Building a minibinder on an exposed strand edge of an iron-sulfur binding protein

The target is an iron-sulfur binding protein from Bacillota, and the sequence used here may be only one domain of it. The chemical problem is a mixed surface. Greasy side chains on its strands invite a hydrophobic binder, yet arginines, a glutamate and polar loops surround them, and a strand edge offers backbone hydrogen bonds. A binder has to satisfy all three. Every structure and binding effect below is a computed estimate, not a measurement, and only experiments could confirm it.

Target sequence: MNVLFTEEATRQLDTMVRQQGDPAPALRIAVTGQCHCGSIHFGMAWEQSPRPDDIVLEHGDLRVVVDPASAPHLDEATIDYRSDPMNSGFLVRAAAGGGCGCGG

Starting binder, a 90-residue minibinder: MSEAKLAEWRARLRAAKRAVEAGAPPDYQYFEAVSEEEARAFFRLLREEGITNFSMMPMFNEDGTPYYHIQVRVSAEARYYNFYDDYPLQ

Here is the predicted structure of the unmutated complex.
Amino acid sequence: MNVLFTEEATRQLDTMVRQQGDPAPALRIAVTGQCHCGSIHFGMAWEQSPRPDDIVLEHGDLRVVVDPASAPHLDEATIDYRSDPMNSGFLVRAAAGGGCGCGG
Amino acid sequence: MSEAKLAEWRARLRAAKRAVEAGAPPDYQYFEAVSEEEARAFFRLLREEGITNFSMMPMFNEDGTPYYHIQVRVSAEARYYNFYDDYPLQ
Repeated sequence: MNVLFTEEATRQLDTMVRQQGDPAPALRIAVTGQCHCGSIHFGMAWEQSPRPDDIVLEHGDLRVVVDPASAPHLDEATIDYRSDPMNSGFLVRAAAGGGCGCGG
Repeated sequence: MSEAKLAEWRARLRAAKRAVEAGAPPDYQYFEAVSEEEARAFFRLLREEGITNFSMMPMFNEDGTPYYHIQVRVSAEARYYNFYDDYPLQ
């Protein structure tokens, strides 16, 4: 499977992982829910105990783990980091997501 | 943040604490806040419950609205590794 990280997401994750303890944890990316119209929510969290069935991706010094159920939703997805005057945070753009206005 | 949502989250945290006290292995609990105000209210709840092992990842929906994915590990141990209780939303 293939997950794309933008340069901004890479820089931000590198900074964050260096703030973690030693040894550095993996980054787990998972589907955490779906709104009523099918828009997918993703979570990103630090993982210290990856499971044997996790899919492992390497991104620089960062290990990324994805559970098998989440993997189809993340294949060809783009992980971006956006910073604007009001908010900053990660955006996961799934390749095959359904359009949805649940956020509004 | 609605009082009902806070009450539900408190109940989940207390149930997890009781399970660990009864011998269950520690496990992650995941919470999702829809605003910075809601996330900060949840951090206050975590502090009140004596939970120090948590982190937050700020996220955006594709329509540009924010949400916050919060990982909490309730543990019998008094201390866990470094957490940012105020992840500066950097």

In the starting model, the binder's second strand does much of the work. Met57 and Met59 cover the target's Met44 and Phe90, and Met57 also reaches Met16 and Trp46. Pro58 and Phe60 make backbone-to-backbone hydrogen bonds with target Phe90. Strand 3 lies over target strand residues from Thr32 to Ala45, and the C-terminal loop reaches Gln48. Each mutant below is compared with the baseline, meaning the best design so far. Each paragraph names its replacements first, so you can pause there and guess.

1. The first mutant carries p.Phe60Tyr, p.Tyr80Phe and p.Leu89His. It is predicted to bind more weakly, so the starting design remains the baseline. On strand 2, Tyr60 keeps all of Phe60's packing, from target Arg82 to Leu91, and its side chain adds a hydrogen bond to the backbone of Asn87. In the C-terminal loop, Phe80 loses most of Tyr80's packing on target Gln48, while residue 89 touches nothing before or after. The weaker contact at 80 may contribute, but the extra hydrogen bond evidently doesn't rescue the mutant.

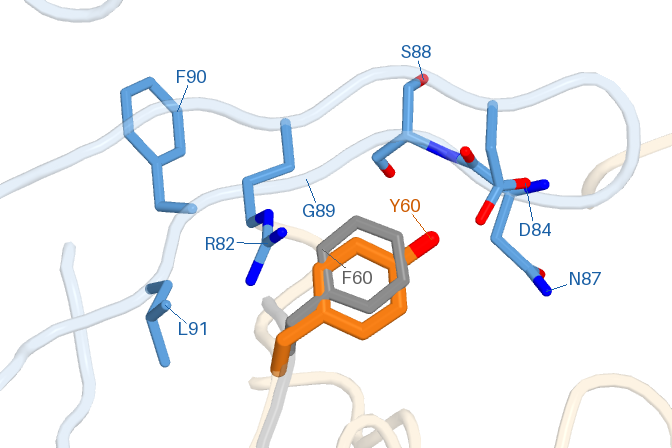
Close-up of p.Phe60Tyr, with the old side chain in gray, the new one in orange and target residues, including Arg82, Asn87 and Phe90, in blue. These views use one predicted model apiece and draw its polar contacts as dashes; the text follows the consensus of the predictions, so the two can differ.

2. Next come p.Ser55Ile, p.Pro66Tyr and p.Gln71Val, on strands 2 and 3. This mutant is predicted to bind far more weakly, and the baseline stands. Before the change, Ser55 only grazes target Trp46, Pro66 packs against Asn87, and Gln71 lies on Ala45. The model gives no reliable placement for the mutant, so there are no new contacts to compare. All three new side chains are bulky or greasy, which may suit these partly polar positions poorly, but the blame can't be divided.

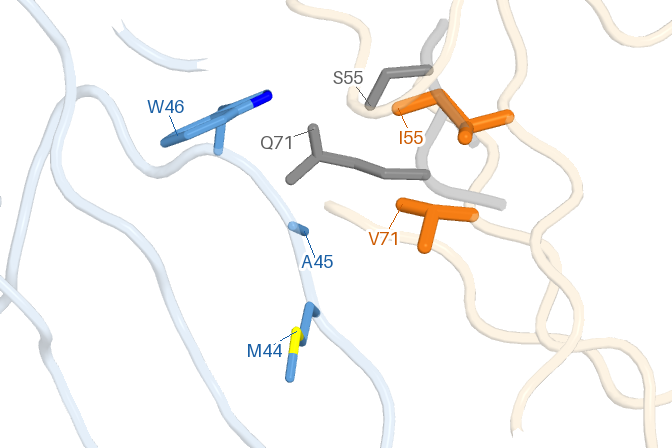
Close-up of p.Gln71Val and p.Ser55Ile with target Met44, Ala45 and Trp46.

3. Three neighbors on strand 3 change together here: p.Tyr67Ile, p.Tyr68Trp and p.His69Arg. Predicted binding is about the same, and the baseline is kept. Tyr67's side chain had a hydrogen bond to the backbone of target Phe42, which Ile67 cannot make. Arg69 gives up His69's packing on Thr32 and Gly43, but hydrogen-bonds to His41 and to the backbone of Phe42. The binder also shifts, and its Glu62 gains a salt bridge with target Arg93 as Asn61 loses a hydrogen bond to His41. The likely reading is that polar gains offset polar losses.

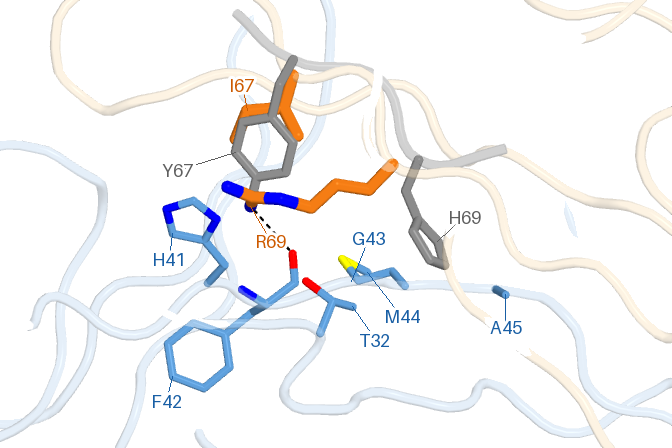
Close-up of p.His69Arg and p.Tyr67Ile with target residues including His41, Phe42 and Gly43.

4. This mutant combines p.Pro58Gly, p.Phe60Tyr and p.Tyr84Leu. It is predicted to bind more weakly, leaving the baseline as it was. Gly58 keeps the backbone hydrogen bond with target Phe90 but loses Pro58's packing on Ser88 and Gly89. Tyr60 again retains the packing of Phe60 and adds side-chain hydrogen bonds to the backbone of Asn87 and Ser88. Residue 84, in the C-terminal loop, has no steady contact in either version. Glycine has no side chain to cover the target strand, which is a plausible part of the loss.

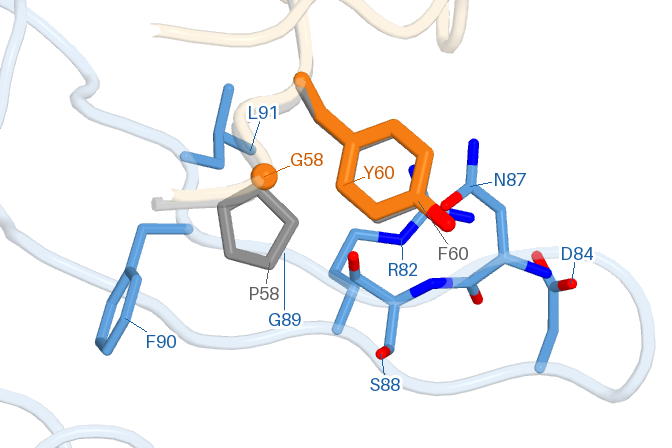
Close-up of p.Phe60Tyr and p.Pro58Gly with target residues including Asn87, Ser88, Gly89 and Phe90.

5. With p.Pro58Ile, p.His69Arg and p.Gln90Arg, the mutant is predicted to bind far more weakly. The baseline does not move. It has Pro58 against target Ser88 and Gly89, His69 against Thr32 and Gly43, and Gln90, at the C-terminus, just reaching Gln19. No trustworthy pose emerges for the mutant, so the fate of these contacts is unknown. Arg69 was tolerated in the third mutant, in other company, so suspicion leans toward Ile58 or Arg90, though nothing here separates them.

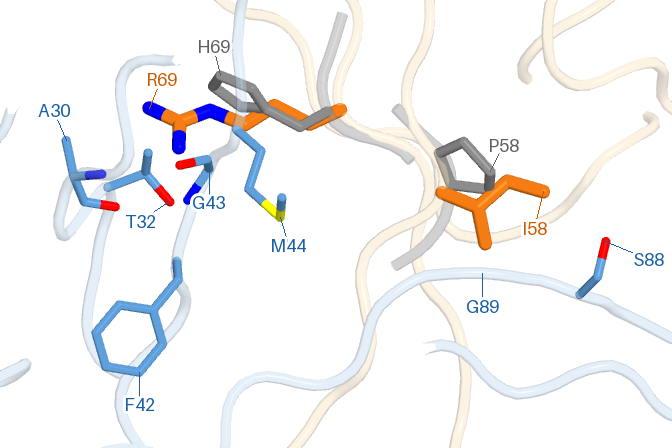
Close-up of p.Pro58Ile and p.His69Arg, the mutant laid onto the earlier design's pose, with target residues including Gly43, Met44, Ser88 and Gly89.

6. Here the replacements are p.Ser55Glu, p.Pro58His and p.Leu89Pro. The prediction is weaker binding, and the baseline carries on. Ser55 has only a light contact with target Trp46, Pro58 covers Ser88 and Gly89, and Leu89 is free of the target. The mutant's placement is too uncertain to read contacts from. One reasonable inference is that a negative charge at 55, beside a tryptophan, is unhelpful, but His58 arrives at the same time.

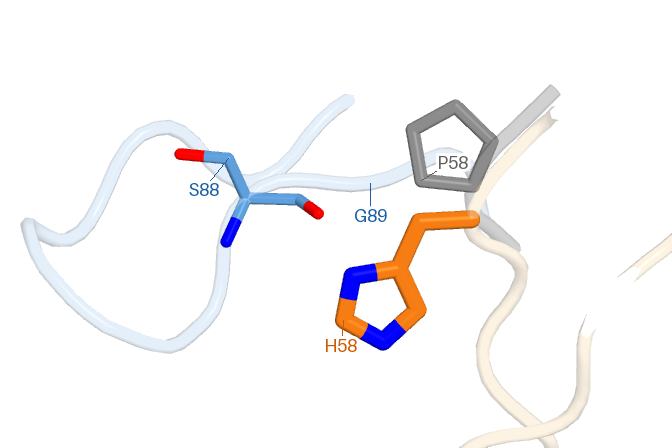
Close-up of p.Pro58His with target Ser88 and Gly89.

7. The next mutant has p.Met57Glu, p.Met59Phe and p.Arg73Ile. Predicted binding is far weaker, so the baseline is unchanged. Met57 sits in the greasiest part of the interface, against target Met16, Met44, Trp46 and Phe90; Met59 is beside it on Met44 and Phe90. Arg73, on strand 3, only brushes Gln48. The model finds no dependable pose for the mutant. A charged glutamate among such hydrophobic neighbors is the simplest suspect, though the other two replacements are not cleared.

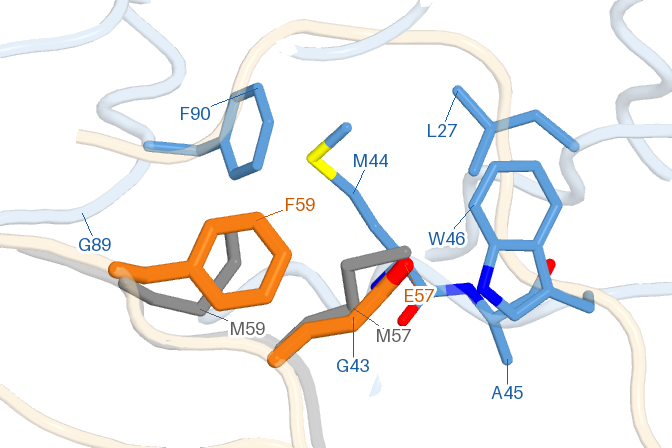
Close-up of p.Met57Glu and p.Met59Phe, the mutant laid onto the earlier design's pose, with target residues including Met44, Trp46 and Phe90.

8. This one joins p.Glu32Gln on strand 1 to p.Phe83Tyr and p.Asp85Pro in the C-terminal loop. It is predicted to bind more tightly and becomes the new baseline. Glu32 had a hydrogen bond to target His41; Gln32 merely grazes Thr32. Phe83 was idle, whereas Tyr83 packs on Met16 and hydrogen-bonds to Gln12. Residue 85 stays out of contact. Elsewhere, Tyr28 now packs on Arg51, Ser55 on Trp46, and Gln71 hydrogen-bonds to Glu47, while Asn61 loses His41. Tyrosine's mix of ring and hydroxyl plausibly suits a methionine beside a glutamine, but the three replacements are not separated.

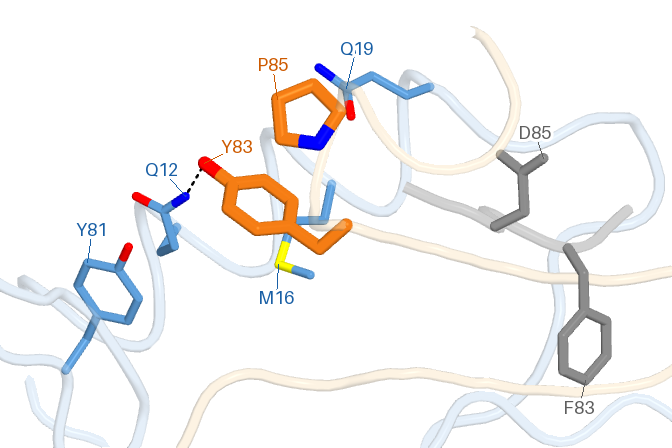
Close-up of p.Phe83Tyr and p.Asp85Pro, the old binder laid onto the new pose, with target Gln12, Met16, Gln19 and Tyr81.

9. On that new baseline, p.Tyr28Ser, p.Ala39Arg and p.Tyr81Arg are tried together. The mutant is predicted to bind more weakly and is not carried forward. Tyr28, in a loop, had packed on target Glu47 and Arg51 and hydrogen-bonded to Glu47 and the backbone of Ser49; Ser28 reaches none of them. Tyr81 had covered Gln20, Pro25, Trp46 and Gln48, but Arg81 only grazes Gln19. Residue 39, on a helix, never meets the target. Ser55 also loses its contacts with Ala45 and Trp46. Losing two large aromatic side chains probably leaves the edge of the site poorly covered.

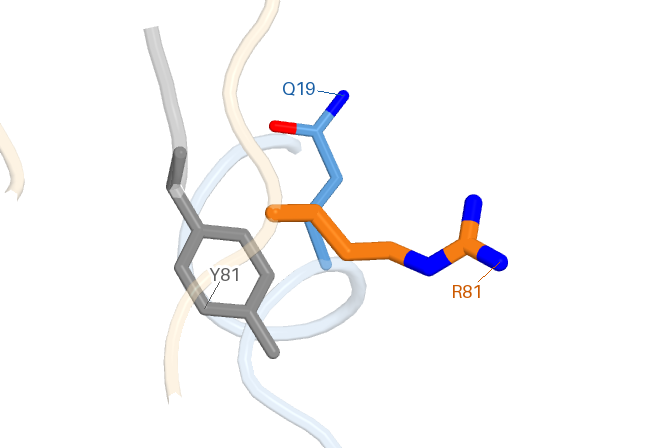
Close-up of p.Tyr81Arg, the old binder laid onto the new pose, with target Gln19.

10. The mutant with p.Met1Pro, p.Phe43Met and p.Thr52Arg is predicted to bind more tightly, and it replaces the baseline. None of the three positions, at the N-terminus, on helix 2 and in a loop, has a steady target contact before or after. The one listed change at the interface is a loss, Tyr81's packing on target Gln20. The contacts therefore don't explain the gain.

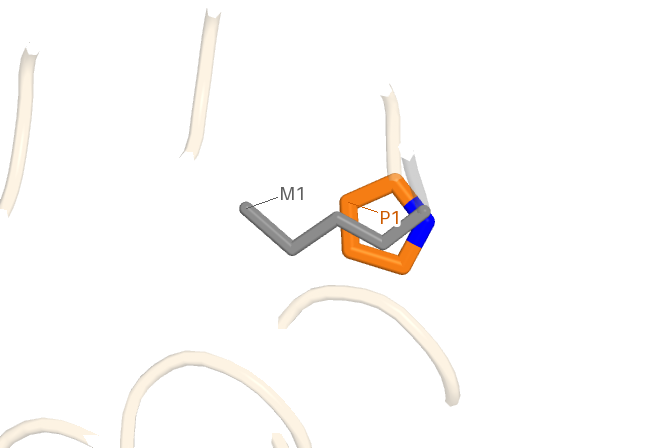
Close-up of p.Met1Pro, where no target residue is close enough to be drawn.

11. Two strand 2 replacements, p.Met57Phe and p.Pro58Ser, come with p.Tyr84Ala. Weaker binding is predicted, and the baseline holds. Phe57 keeps every contact of Met57 and also reaches target Leu27 and Ala45. Ser58 keeps the backbone hydrogen bond with Phe90 but not the packing on Ser88 and Gly89; residue 84 is again uninvolved. Tyr30 loses Ala30 and Met59 loses Gly43, while Gln71 trades its hydrogen bond to Glu47 for one to the backbone of Trp46. The small, polar Ser58 covers less surface, which may outweigh what Phe57 adds.

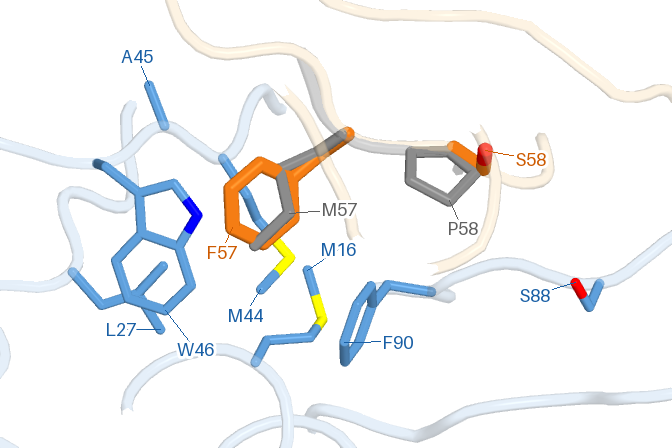
Close-up of p.Met57Phe and p.Pro58Ser with target residues including Leu27, Trp46, Ser88 and Phe90.

12. Only two replacements appear here, p.Asp27Asn and p.Tyr84Phe, both in loops. The mutant is predicted to bind far more weakly, and the baseline stays. Asp27 forms a salt bridge with target Arg51; Asn27 has no steady contact. Position 84 is out of contact in both versions, and Tyr30 loses its packing on Ala30. Asparagine carries no charge to pair with the arginine, so the lost salt bridge is the likeliest cause, although the pair was never split.

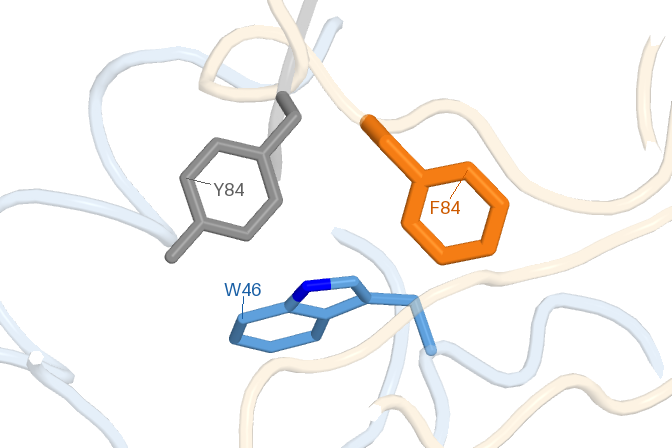
Close-up of p.Tyr84Phe, the old binder laid onto the new pose, with target Trp46.

13. Now p.Tyr30Leu, on strand 1, is paired with p.Arg79Asn in a loop. Binding is predicted to be weaker, so nothing is carried forward. In the baseline Tyr30 packs on target Ala30, whereas Leu30 just grazes Thr32. Residue 79 has no steady contact either way. Leucine is smaller than tyrosine and has no ring, so it probably covers this patch less well.

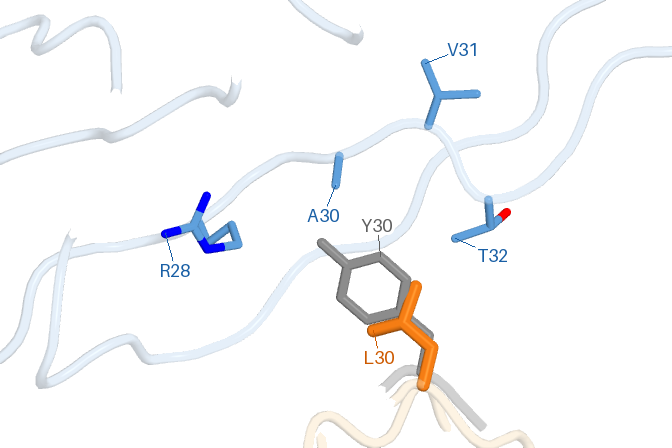
Close-up of p.Tyr30Leu with target Arg28, Ala30, Val31 and Thr32.

14. This mutant carries p.Tyr28Leu and p.Tyr67Phe. It is predicted to bind more tightly and becomes the baseline. Tyr28 had hydrogen bonds to target Arg28 and Arg51 as well as packing on both; Leu28 keeps the packing alone. Tyr67 had a side-chain hydrogen bond to the backbone of Phe42, and Phe67 is left with a glancing contact there. Tyr83 gains packing on Gln19. Both replacements remove a hydroxyl, so those hydrogen bonds seem dispensable in the model, perhaps because burying polar groups has a cost of its own.

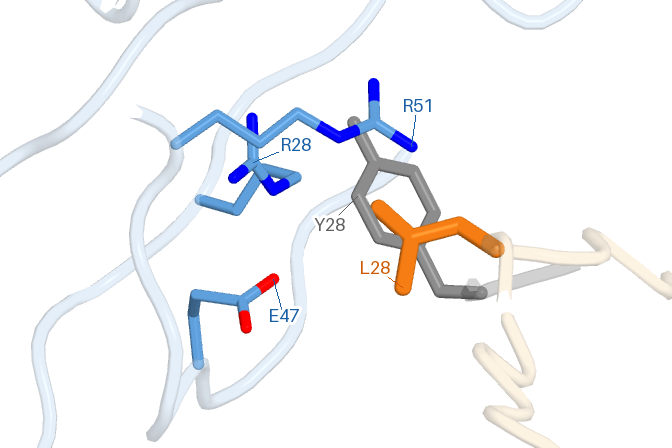
Close-up of p.Tyr28Leu with target Arg28, Glu47 and Arg51.

15. Next, p.Phe60Trp and p.Asn61Arg sit side by side on strand 2. Predicted binding is about the same, and the baseline remains. Trp60 keeps Phe60's packing and backbone hydrogen bond, extends to target Asp84 and Leu91, and adds side-chain hydrogen bonds to the backbone of Arg82 and Gly89. Arg61, like Asn61, makes only light contacts. Meanwhile Met59 loses Phe90, and Tyr80 loses its packing and hydrogen bond at Gln48. The larger ring's gains are probably canceled by those losses.

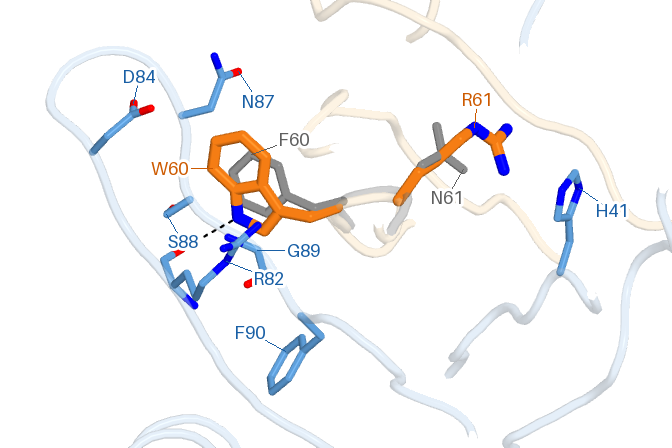
Close-up of p.Phe60Trp and p.Asn61Arg with target residues including Arg82, Asp84, Gly89 and Phe90.

16. The replacements p.Pro58Arg, p.His69Asp and p.Glu77Ile come together in this mutant. It is predicted to bind far more weakly, and the baseline is retained. There, Pro58 packs on target Gly89, His69 on Gly43 and Met44, and Glu77 lightly meets Ser49. The mutant has no pose worth interpreting. Charges placed at 58 and 69, where the baseline mainly packs, are a reasonable suspicion, but they can't be told apart from Ile77.

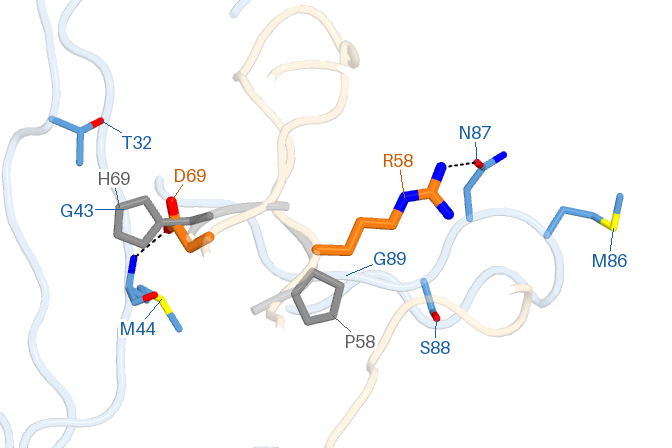
Close-up of p.Pro58Arg and p.His69Asp with target residues including Gly43, Met44, Ser88 and Gly89.

17. With p.Pro66Arg on strand 3 and p.Arg79Pro in a loop, predicted binding is about the same. The baseline is not replaced. Arg66 keeps Pro66's packing on target Asn87 and adds hydrogen bonds to Asn87 and to the backbone of Ser88. Pro79 gives up a faint contact with Gln48. Farther off, Tyr80 loses its hydrogen bond to the backbone of Gln48, and Tyr83 loses Gln19. Again, new polar contacts appear to be balanced by losses in the C-terminal loop.

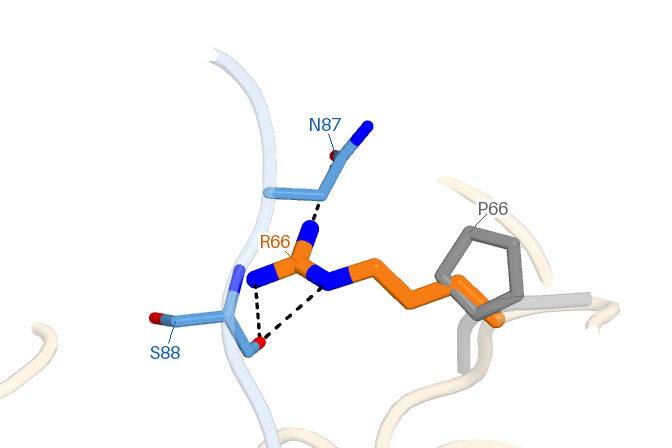
Close-up of p.Pro66Arg with target Asn87 and Ser88.

18. The mutant with p.Phe60Tyr and p.His69Asn is predicted to bind more weakly, so the baseline survives. Tyr60 keeps Phe60's packing and gains hydrogen bonds to target Asp84 and to the backbone of Asn87. Asn69 still packs on Gly43, but swaps its packing on Met44 for a hydrogen bond to that residue's backbone. Ser55 loses Ala45, and Tyr80 loses its contacts with Gln48. The added polar bonds probably don't repay the lost packing.

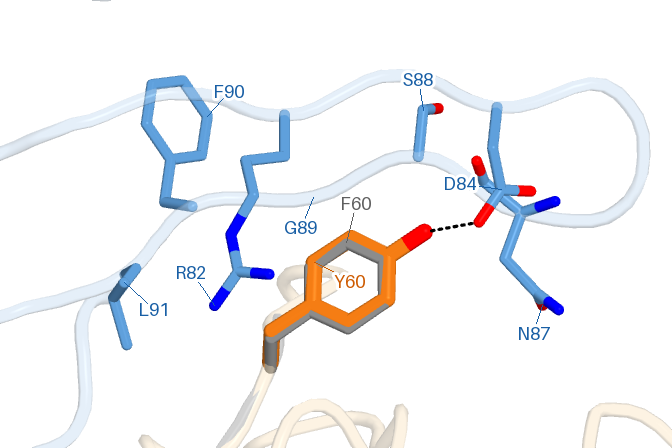
Close-up of p.Phe60Tyr with target residues including Arg82, Asp84, Asn87 and Phe90.

The best design overall is therefore the fourteenth mutant, which combines the replacements of mutants 8, 10 and 14. It is predicted to bind far more tightly than the starting design, with a confidently modeled interface.

Final binder: PSEAKLAEWRARLRAAKRAVEAGAPPDLQYFQAVSEEEARAFMRLLREEGIRNFSMMPMFNEDGTPFYHIQVRVSAEARYYNYYPDYPLQ

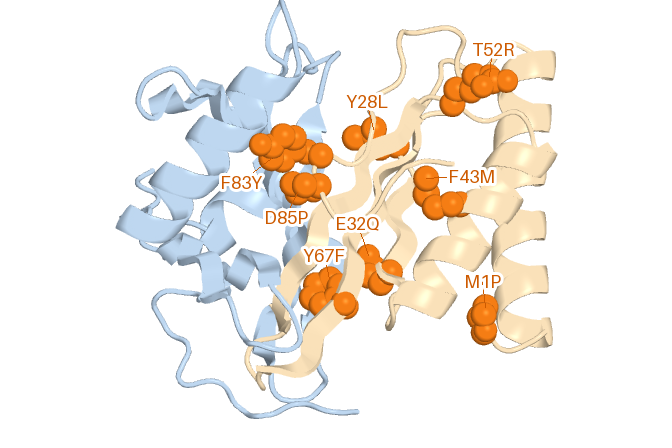
The whole final complex, with the target in pale blue, the binder in pale orange and the side chains that differ from the start as orange spheres.

What this target wants from a binder, as far as the predictions go, is a greasy, well-packed center with a few well-placed charges at its rim. At the center, position 57 favors an uncharged, hydrophobic side chain against target Met44, Trp46 and Phe90. Methionine is the best seen; the mutant with glutamate fares far worse and the one with phenylalanine worse, each in company. Position 58 favors proline: glycine, serine, histidine, isoleucine and arginine all appear only in weaker mutants, though never alone. Position 60 favors a large aromatic without a phenol hydroxyl. Phenylalanine is kept, tryptophan comes out level, and tyrosine sits in three weaker mutants despite its extra hydrogen bonds.

At the rim, Asp27 should keep its negative charge opposite target Arg51. Position 28 needs bulk more than a hydroxyl, since leucine is in an improved mutant and serine in a weaker one. Tyr30 is favored over leucine. Position 69 suits histidine; arginine gave mixed results, while aspartate and asparagine appear only in weaker mutants. In the C-terminal loop, the predictions favor keeping Tyr80 on target Pro25, Trp46 and Gln48, and Tyr83 near Met16 and Gln19.

Two cautions apply throughout. A new hydrogen bond is not a gain if packing is lost elsewhere, and some predicted gains, as with residues 1, 43 and 52, come from positions that never touch the target. Because the replacements came in groups, testing them singly would be the natural next step.